Engineer: The target is steroid Delta-isomerase from Actinomycetes, possibly a single domain of it, and the binder is a nanobody.

Target sequence: MTFPAMPPAVLQFFRASRDGDAETWAAAFAEDGVFHDPIGTPPITGRTAIRDFIASVVPGFRPFLGLTPTHAHTVGNHVAVTWYGAAVTPTGKPVNWSGINVYELDDNGLIQEARAYFDPAVFKAQLDH

Starting nanobody: QVQLQESGGGLVQPGGSLRLSCAASGFTISTSQVSWVRQAPGEGREWVSDIIPQWGLTFYADSVKGRFTIARDNVKNTLYLLMDSLKSDDTAVYYCARYGGVGDDIFESYDHWGQGTQVTVSS

Backbone model:
């Protein structure tokens, strides 16, 4: 399996998600980086808050399988990525979802802003059966 | 320092209702995934319900689905379990727990637990 070409911080974002590694995942962000997860909810601001959020959510799945990028386009310091996600709930139910992430990188190549486009209701609908 | 404190347990008749509370300190419930877990006398632990407030998602074990509701109050930083249509099988110590640990077993995935609150549904 080959990931599409992406700037290093965006690649780190997706690889860390598949490892369930909250420290490495959050380290892809600038110290004051902002994560909209998803767009339309209050953003998670700062690397520490992003790390704490990820560390809180990932272990609730058995397992969290992570996010897999499918297509990526880079223009300057902006990156758009399509992806799919997979996880298994504590009750053994598989869930799959997909989305688009848009990233803006800072001058050091770290993620200054990440905006995730997915609908949590799609995730929830899979849990009703 | 992360702490969780349950309250609201008690003795209730079958068909009755209770509201459990879990007061959190040292972390913010709105950006966390938190569970209710119960343990009946002489039995293993049973996961009851989860909430992921950031995604607006709630999860319920089949044994409580339709009868229990997990909720939160962000101002009070408090998690609730609203229990309706209680049955004798619901008798247990109820714990709230926060995810953050590492392990293959779901209960090893919690890094903090409350002390528990007893719920007794009379036979």
């Amino acid at each position: 399996m080959t990931f599409p070409a992406m700037p290093p911080a965006v690649l780190q974002f997706f690889r860390a998600s598949r490892d369930g590694d909250a420290e490495t995942w959050a380290a892809a962000f600038a110290e004051d980086g902002v994560f909209h997860d998803p767009i339309g909810t209050p953003p998670i601001t700062g690397r520490t808050a992003i790390r704490d959020f990820i560390a809180s959510v990932v272990p609730g799945f058995r397992p969290f399988l992570g996010l897999t990028p499918t297509h990526a386009h880079t223009v300057g310091n902006h990156v758009a990525v399509t992806w799919y996600g997979a996880a298994v709930t504590p009750t053994g139910k598989p869930v799959n979802w997909s989305g688009i992430n848009v990233y803006e990188l800072d001058d050091n190549g770290l993620i200054q802003e990440a905006r995730a486009y997915f609908d949590p209701a799609v995730f929830k609908a899979q849990l009703d059966h | 320092q992360v702490q969780l404190q349950e309250s609201g347990g008690g003795l209730v008749q079958p068909g009755g209702s209770l509201r459990l509370s879990c007061a959190a300190s040292g972390f913010t419930i709105s950006t966390s995934q938190v569970s209710w877990v119960r343990q009946a006398p002489g039995e293993g632990r049973e996961w009851v319900s989860d909430i992921i407030p950031q995604w607006g998602l709630t999860f319920y074990a089949d044994s409580v689905k339709g009868r229990f509701t997990i909720a939160r109050d962000n101002v009070k930083n408090t998690l609730y379990l609203l229990m309706d249509s209680l049955k004798s099988d619901d008798t247990a110590v109820y714990y709230c727990a926060r995810y953050g640990g590492v392990g293959d077993d779901i209960f090893e995935s919690y890094d903090h637990w409350g002390q528990g609150t007893q719920v007794t549904v009379s036979s």

How does this design sit?

Analyst: All structures and binding effects here are computed by a model, not measured. Numbering is sequential along each chain, with no antibody scheme.

In CDR2, Q54 hydrogen-bonds to target T41 and P42, and W55 to target D37, while I52, W55, L57 and F59 cover a largely hydrophobic surface. Q33 of CDR1 and Y99 of CDR3 lie along the target stretch from S56 to G60, and I106 and S109 meet target R62. Framework residues W47 and K65 reach target T91 and L127, respectively.

Engineer: Binder W55 bonds to target D37 and rests against F53, V57 and F118. What does W55T do?

Analyst: Predicted affinity is far lower, so the starting design remains the running best. The model cannot place this mutant reliably, which leaves its contacts unknown. Threonine is probably too small to replace an indole that both covers hydrophobic surface and donates a hydrogen bond.

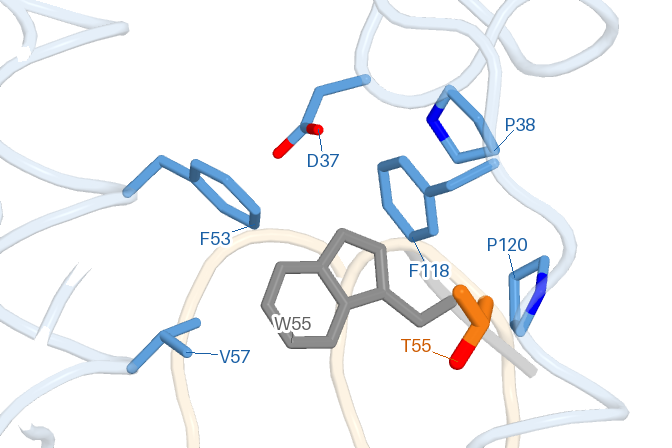
W55T is overlaid on the earlier pose near target D37, F53, V57 and F118, with the old side chain gray, the new one orange and target residues blue. The close-ups each come from a single predicted structure, whose polar contacts are dashed; some don't hold up in repeat predictions, and the text doesn't count them.

Engineer: Binder S32 only grazes target S56. How about S32H?

Analyst: It scores above the starting design and becomes the running best. Histidine settles against target S56, and neighboring binder Q33 gains hydrogen bonds to the backbone of target S56 and V57. The benefit may come from the added contact or from a better seating of CDR1.

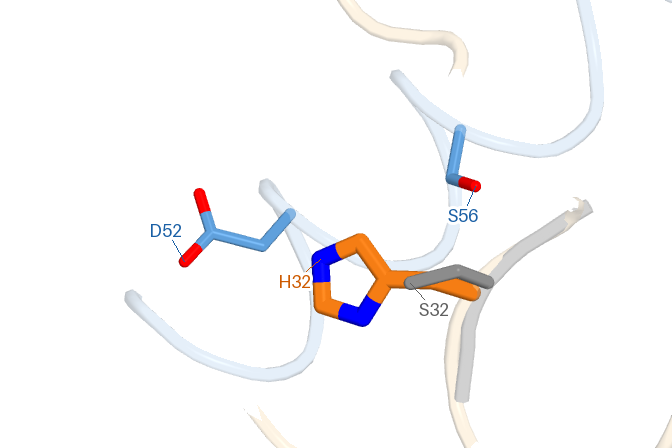
S32H is shown with target D52 and S56.

Engineer: Binder Q54 now bonds to target T41 and the backbone of D37 and P42, and touches F53. Binder Y99 lies against target S56, P59 and G60. What happens with Q54N+Y99R?

Analyst: The pair is predicted to be strongly deleterious. N54 loses the bond to target P42, while R99 leaves target P59 and brings positive charge near R62. Binder Q33 also loses its new bonds. Shorter reach and charge repulsion could both contribute, but this mutant cannot separate them.

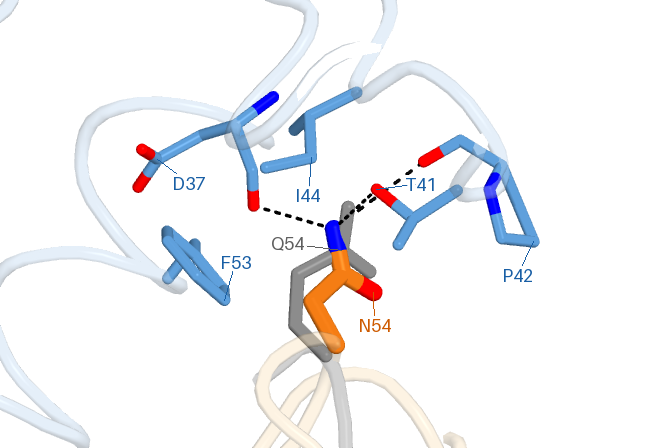
The Q54N substitution is shown among target D37, T41, P42 and F53.

Engineer: And Y99K alone, replacing the ring that covers target S56, P59 and G60?

Analyst: That scores far below the running best. Lysine touches target P59 and bonds to its backbone, but gives up S56 and G60 and sits near the positive R62. Binder H32 and Q33 lose contacts with target S56 too. A flexible cation seems a poor replacement for the broad ring.

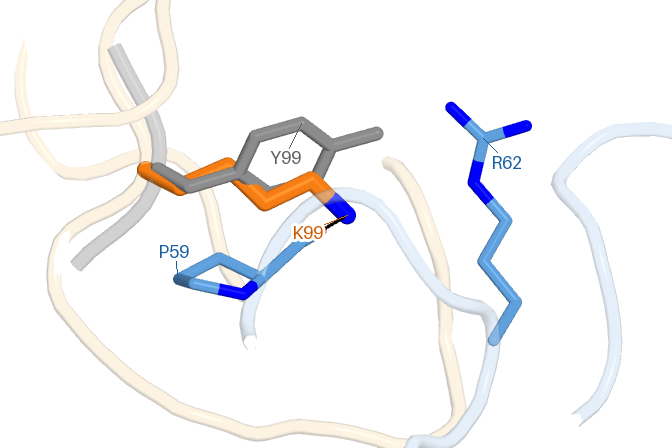
Y99K appears beside target P59 and R62, with the old binder overlaid on the new pose.

Engineer: What about Q54N by itself, at the glutamine that bonds to target D37, T41 and P42?

Analyst: By the model, it is much less likely to bind. Asparagine still touches target F53 but makes none of those hydrogen bonds. It carries the same amide on a chain one carbon shorter, and both mutants containing it lose target P42, so reach probably matters.

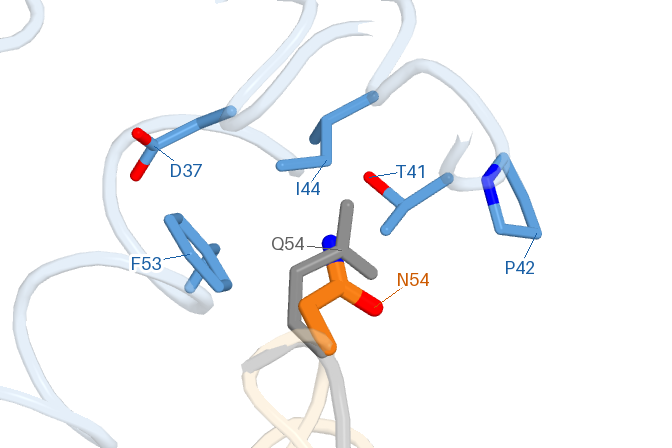
Q54N is shown with target D37, T41, P42, I44 and F53.

Engineer: Y99F removes the hydroxyl from the ring lying on target S56, P59 and G60. How does it fare?

Analyst: Predicted affinity is much lower. Phenylalanine keeps target P59 and G60 but loses S56, and binder Q33 loses its bonds to target S56 and V57. A ring alone appears insufficient. The hydroxyl may help position this region, though no specific bond from it accounts for the effect.

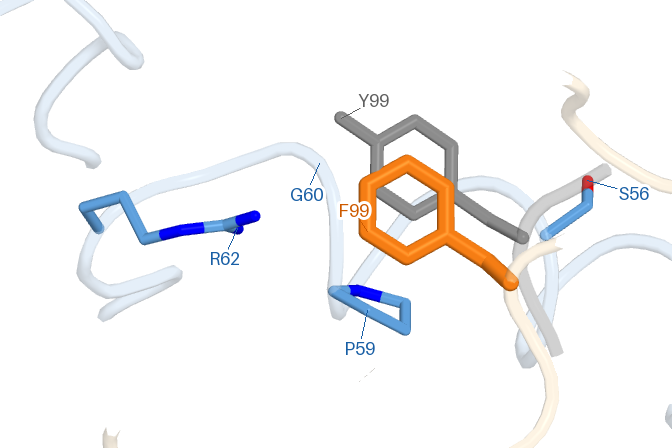
Y99F is shown against target S56, P59, G60 and R62.

Engineer: Binder T58 has only a glancing contact with target L127. What comes of T58L?

Analyst: This mutant scores far below the running best. Leucine finds no stable contact with the target. Binder L57 picks up target L127, while binder Q33 loses its bonds to the target backbone. The substitution may shift how CDR2 sits, but its own contacts do not explain so large a drop.

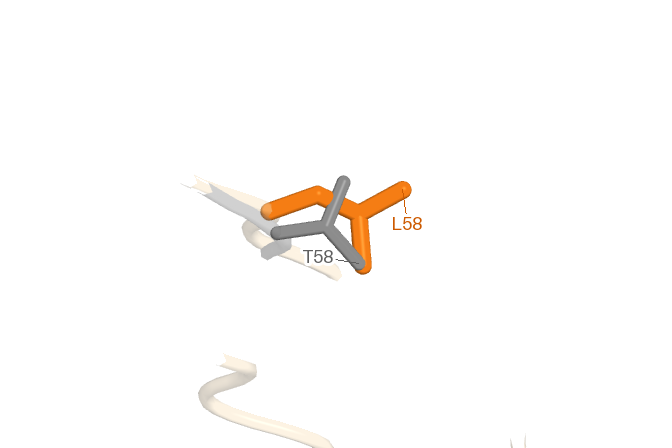
T58L is shown with no target residue near enough to draw.

Engineer: Binder T31 just brushes target F53. What does the model make of T31L?

Analyst: It is predicted to be beneficial, so the running best now carries T31L+S32H. Leucine lightly touches target I44, F53 and S56. A longer nonpolar side chain plausibly suits the hydrophobic edge formed by target I44 and F53, although such faint contacts make that tentative.

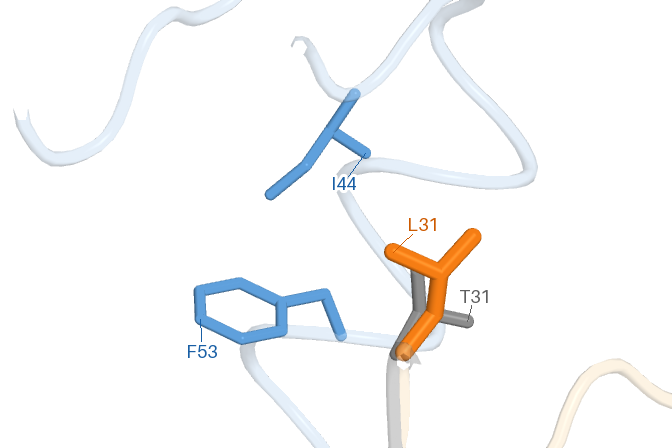
T31L is shown near target I44 and F53.

Engineer: On that background, binder Y99 still rests on target S56, P59 and G60. What does Y99K do here?

Analyst: Predicted affinity falls far below that of the running best. Lysine retains only target P59 of those contacts and again approaches R62, and binder Q33 loses its bonds to the target backbone. Lost tyrosine packing is a likely cause, perhaps compounded by repulsion.

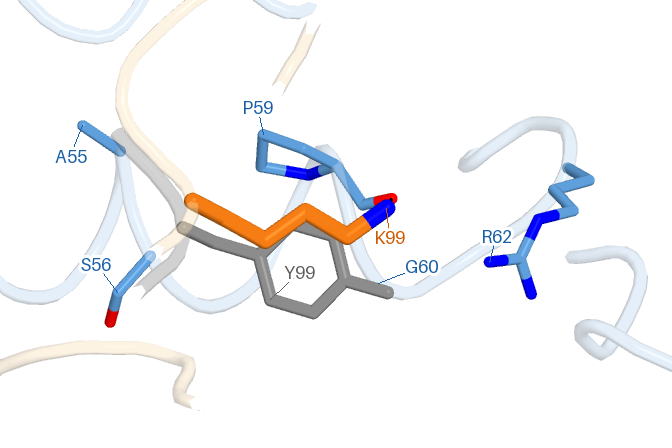
Y99K is shown with target A55, S56, P59, G60 and R62.

Engineer: Consider Y99K+V102L, which changes that same tyrosine along with a binder valine that has no lasting target contact.

Analyst: The combination is much less likely to bind, by the model. L102 makes no lasting contact either, and K99 bonds to the backbone of target P59 while remaining near R62. Binder Q33 and Q54 both lose bonds to the target backbone. The result resembles Y99K alone, so the effect of V102L is unclear.

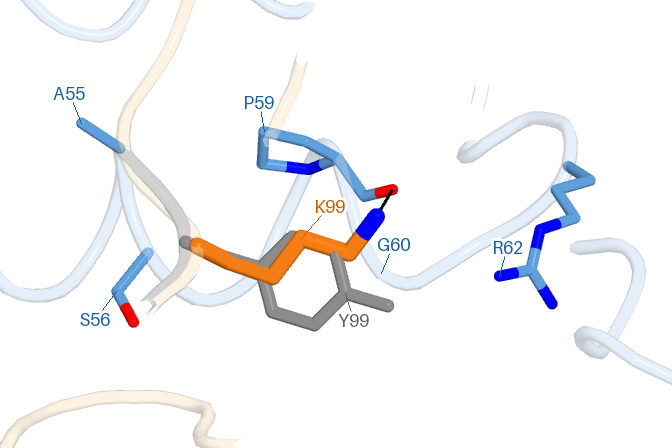
The Y99K substitution of this pair is shown near target S56, P59, G60 and R62.

Engineer: In the running best, binder S109 only skims target P59. How does S109D compare?

Analyst: It is predicted to be strongly deleterious. Aspartate forms a salt bridge with target R62 and presses against P59, yet binder Q33 loses its bonds to the backbone of target S56 and V57. The local gains do not explain the result. Possibly the charge pair comes at the expense of the fit elsewhere.

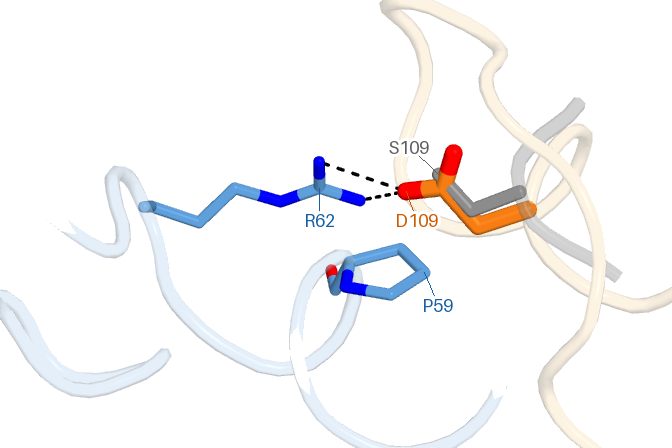
S109D is shown beside target P59 and R62.

Engineer: Binder Q33 touches target S56, bonds to it through its own backbone, and also bonds to the backbone of target S56 and V57. What about Q33V?

Analyst: It scores below the running best, though by less than the other losses so far. Valine keeps the bond from its own backbone and lies against target S56 and V57, but its side chain cannot hydrogen-bond. Binder I52, W55 and F59 also lose some packing. Nonpolar contact seems to replace the amide only partly.

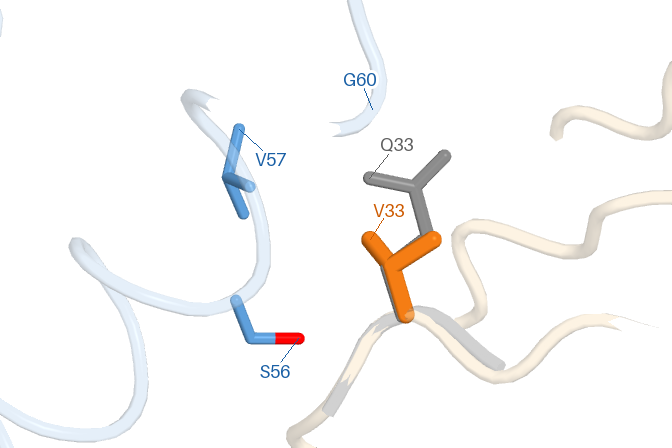
Q33V is shown with target S56, V57 and G60.

Engineer: Y99K+G101R changes the tyrosine on target S56, P59 and G60, plus a binder glycine that grazes target P59. What is predicted?

Analyst: Much lower predicted affinity. Here K99 keeps those contacts and bonds to target S56 through its backbone, while R101 only brushes target A55 and P59. Binder Q33 again loses its bonds to the target backbone. No close approach to target R62 appears, so repulsion is unlikely to be the whole problem with lysine.

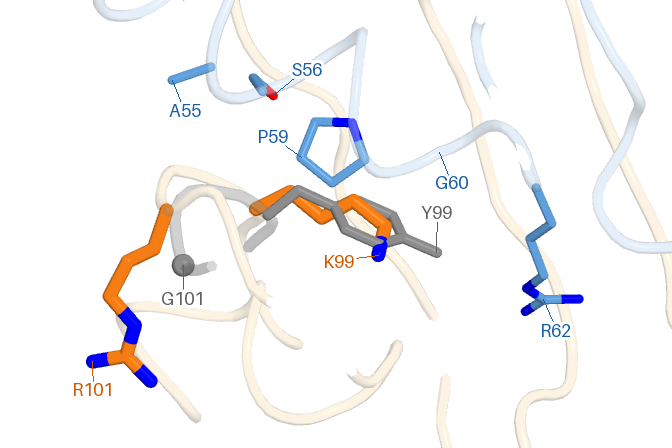
Y99K+G101R is shown with target A55, S56, P59, G60 and R62.

Engineer: Binder I52 sits against target V57 and F61. What happens with its isomer, in I52L?

Analyst: The mutant scores far below the running best. Leucine keeps target F61 but loses V57. Binder P53 and W55 pick up new contacts, while binder Q33 and Q54 lose bonds to the target backbone. Moving the branch point apparently rearranges the interface, suggesting that shape matters here beyond hydrophobicity.

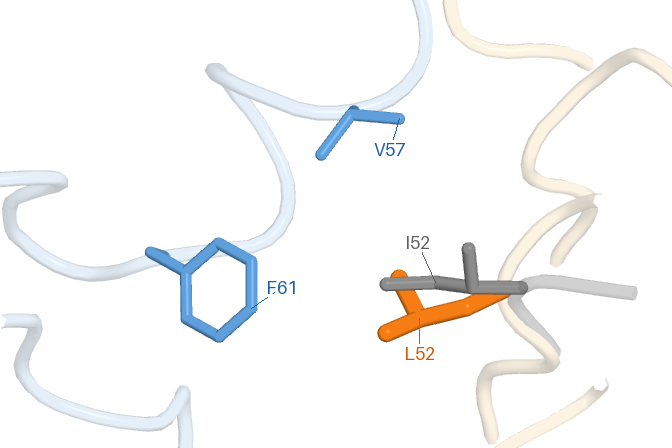
I52L is shown against target V57 and F61.

Engineer: Binder H32 rests on target S56, and binder G101 lightly touches target P59. What does H32A+G101R do?

Analyst: Predicted affinity is higher, and this becomes the running best. A32 only grazes target S56, and R101 skims target A55 and P59. Binder Y99 gains a bond from its backbone to target S56, while binder F59 loses target F61. The loops may settle more favorably, but neither substitution can take the credit alone. Histidine's packing is evidently dispensable in this combination.

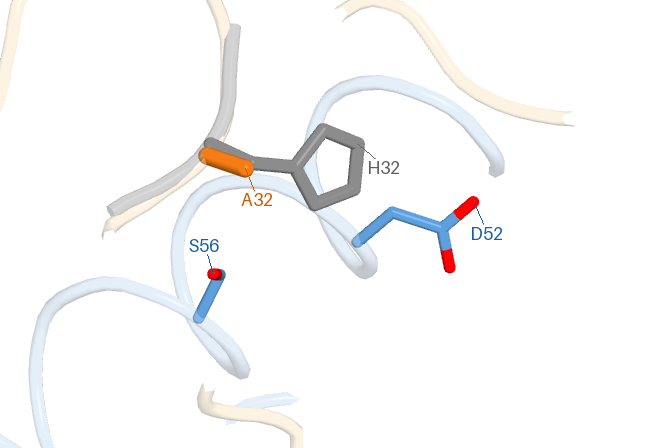
The H32A substitution is shown with target D52 and S56.

Engineer: Which design comes out best overall?

Analyst: The one carrying T31L+S32A+G101R relative to the start. It scores far above the starting design, and its interface is predicted with confidence.

Final sequence: QVQLQESGGGLVQPGGSLRLSCAASGFTISLAQVSWVRQAPGEGREWVSDIIPQWGLTFYADSVKGRFTIARDNVKNTLYLLMDSLKSDDTAVYYCARYGRVGDDIFESYDHWGQGTQVTVSS

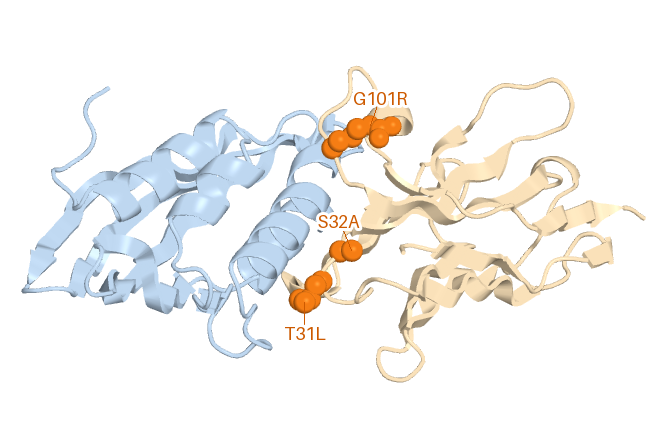
The whole final complex shows the target in pale blue and the binder in pale orange, with the side chains of T31L+S32A+G101R as orange spheres.

Engineer: So what does this target want from a binder?

Analyst: The predictions favor keeping the CDR2 core: isoleucine at 52 against target V57 and F61, glutamine at 54 to reach target D37, T41 and P42, and tryptophan at 55 to bond with target D37 and cover the hydrophobic patch. They also favor tyrosine at 99 over target S56, P59 and G60. At binder position 33, glutamine is preferred to valine. Many poorer mutants lose its bonds to the target backbone, but those are not evident in the final design either, so they are an incomplete guide. Binder W47, L57, F59 and I106 supply further packing, with no alternatives tested.

The predicted gains lie at the rim, with leucine at 31 and with alanine at 32 alongside arginine at 101. The model disfavors shrinking 54 or 55, placing leucine at 52 or 58, replacing Y99 with a cation or even phenylalanine, and putting aspartate at 109 despite its salt bridge.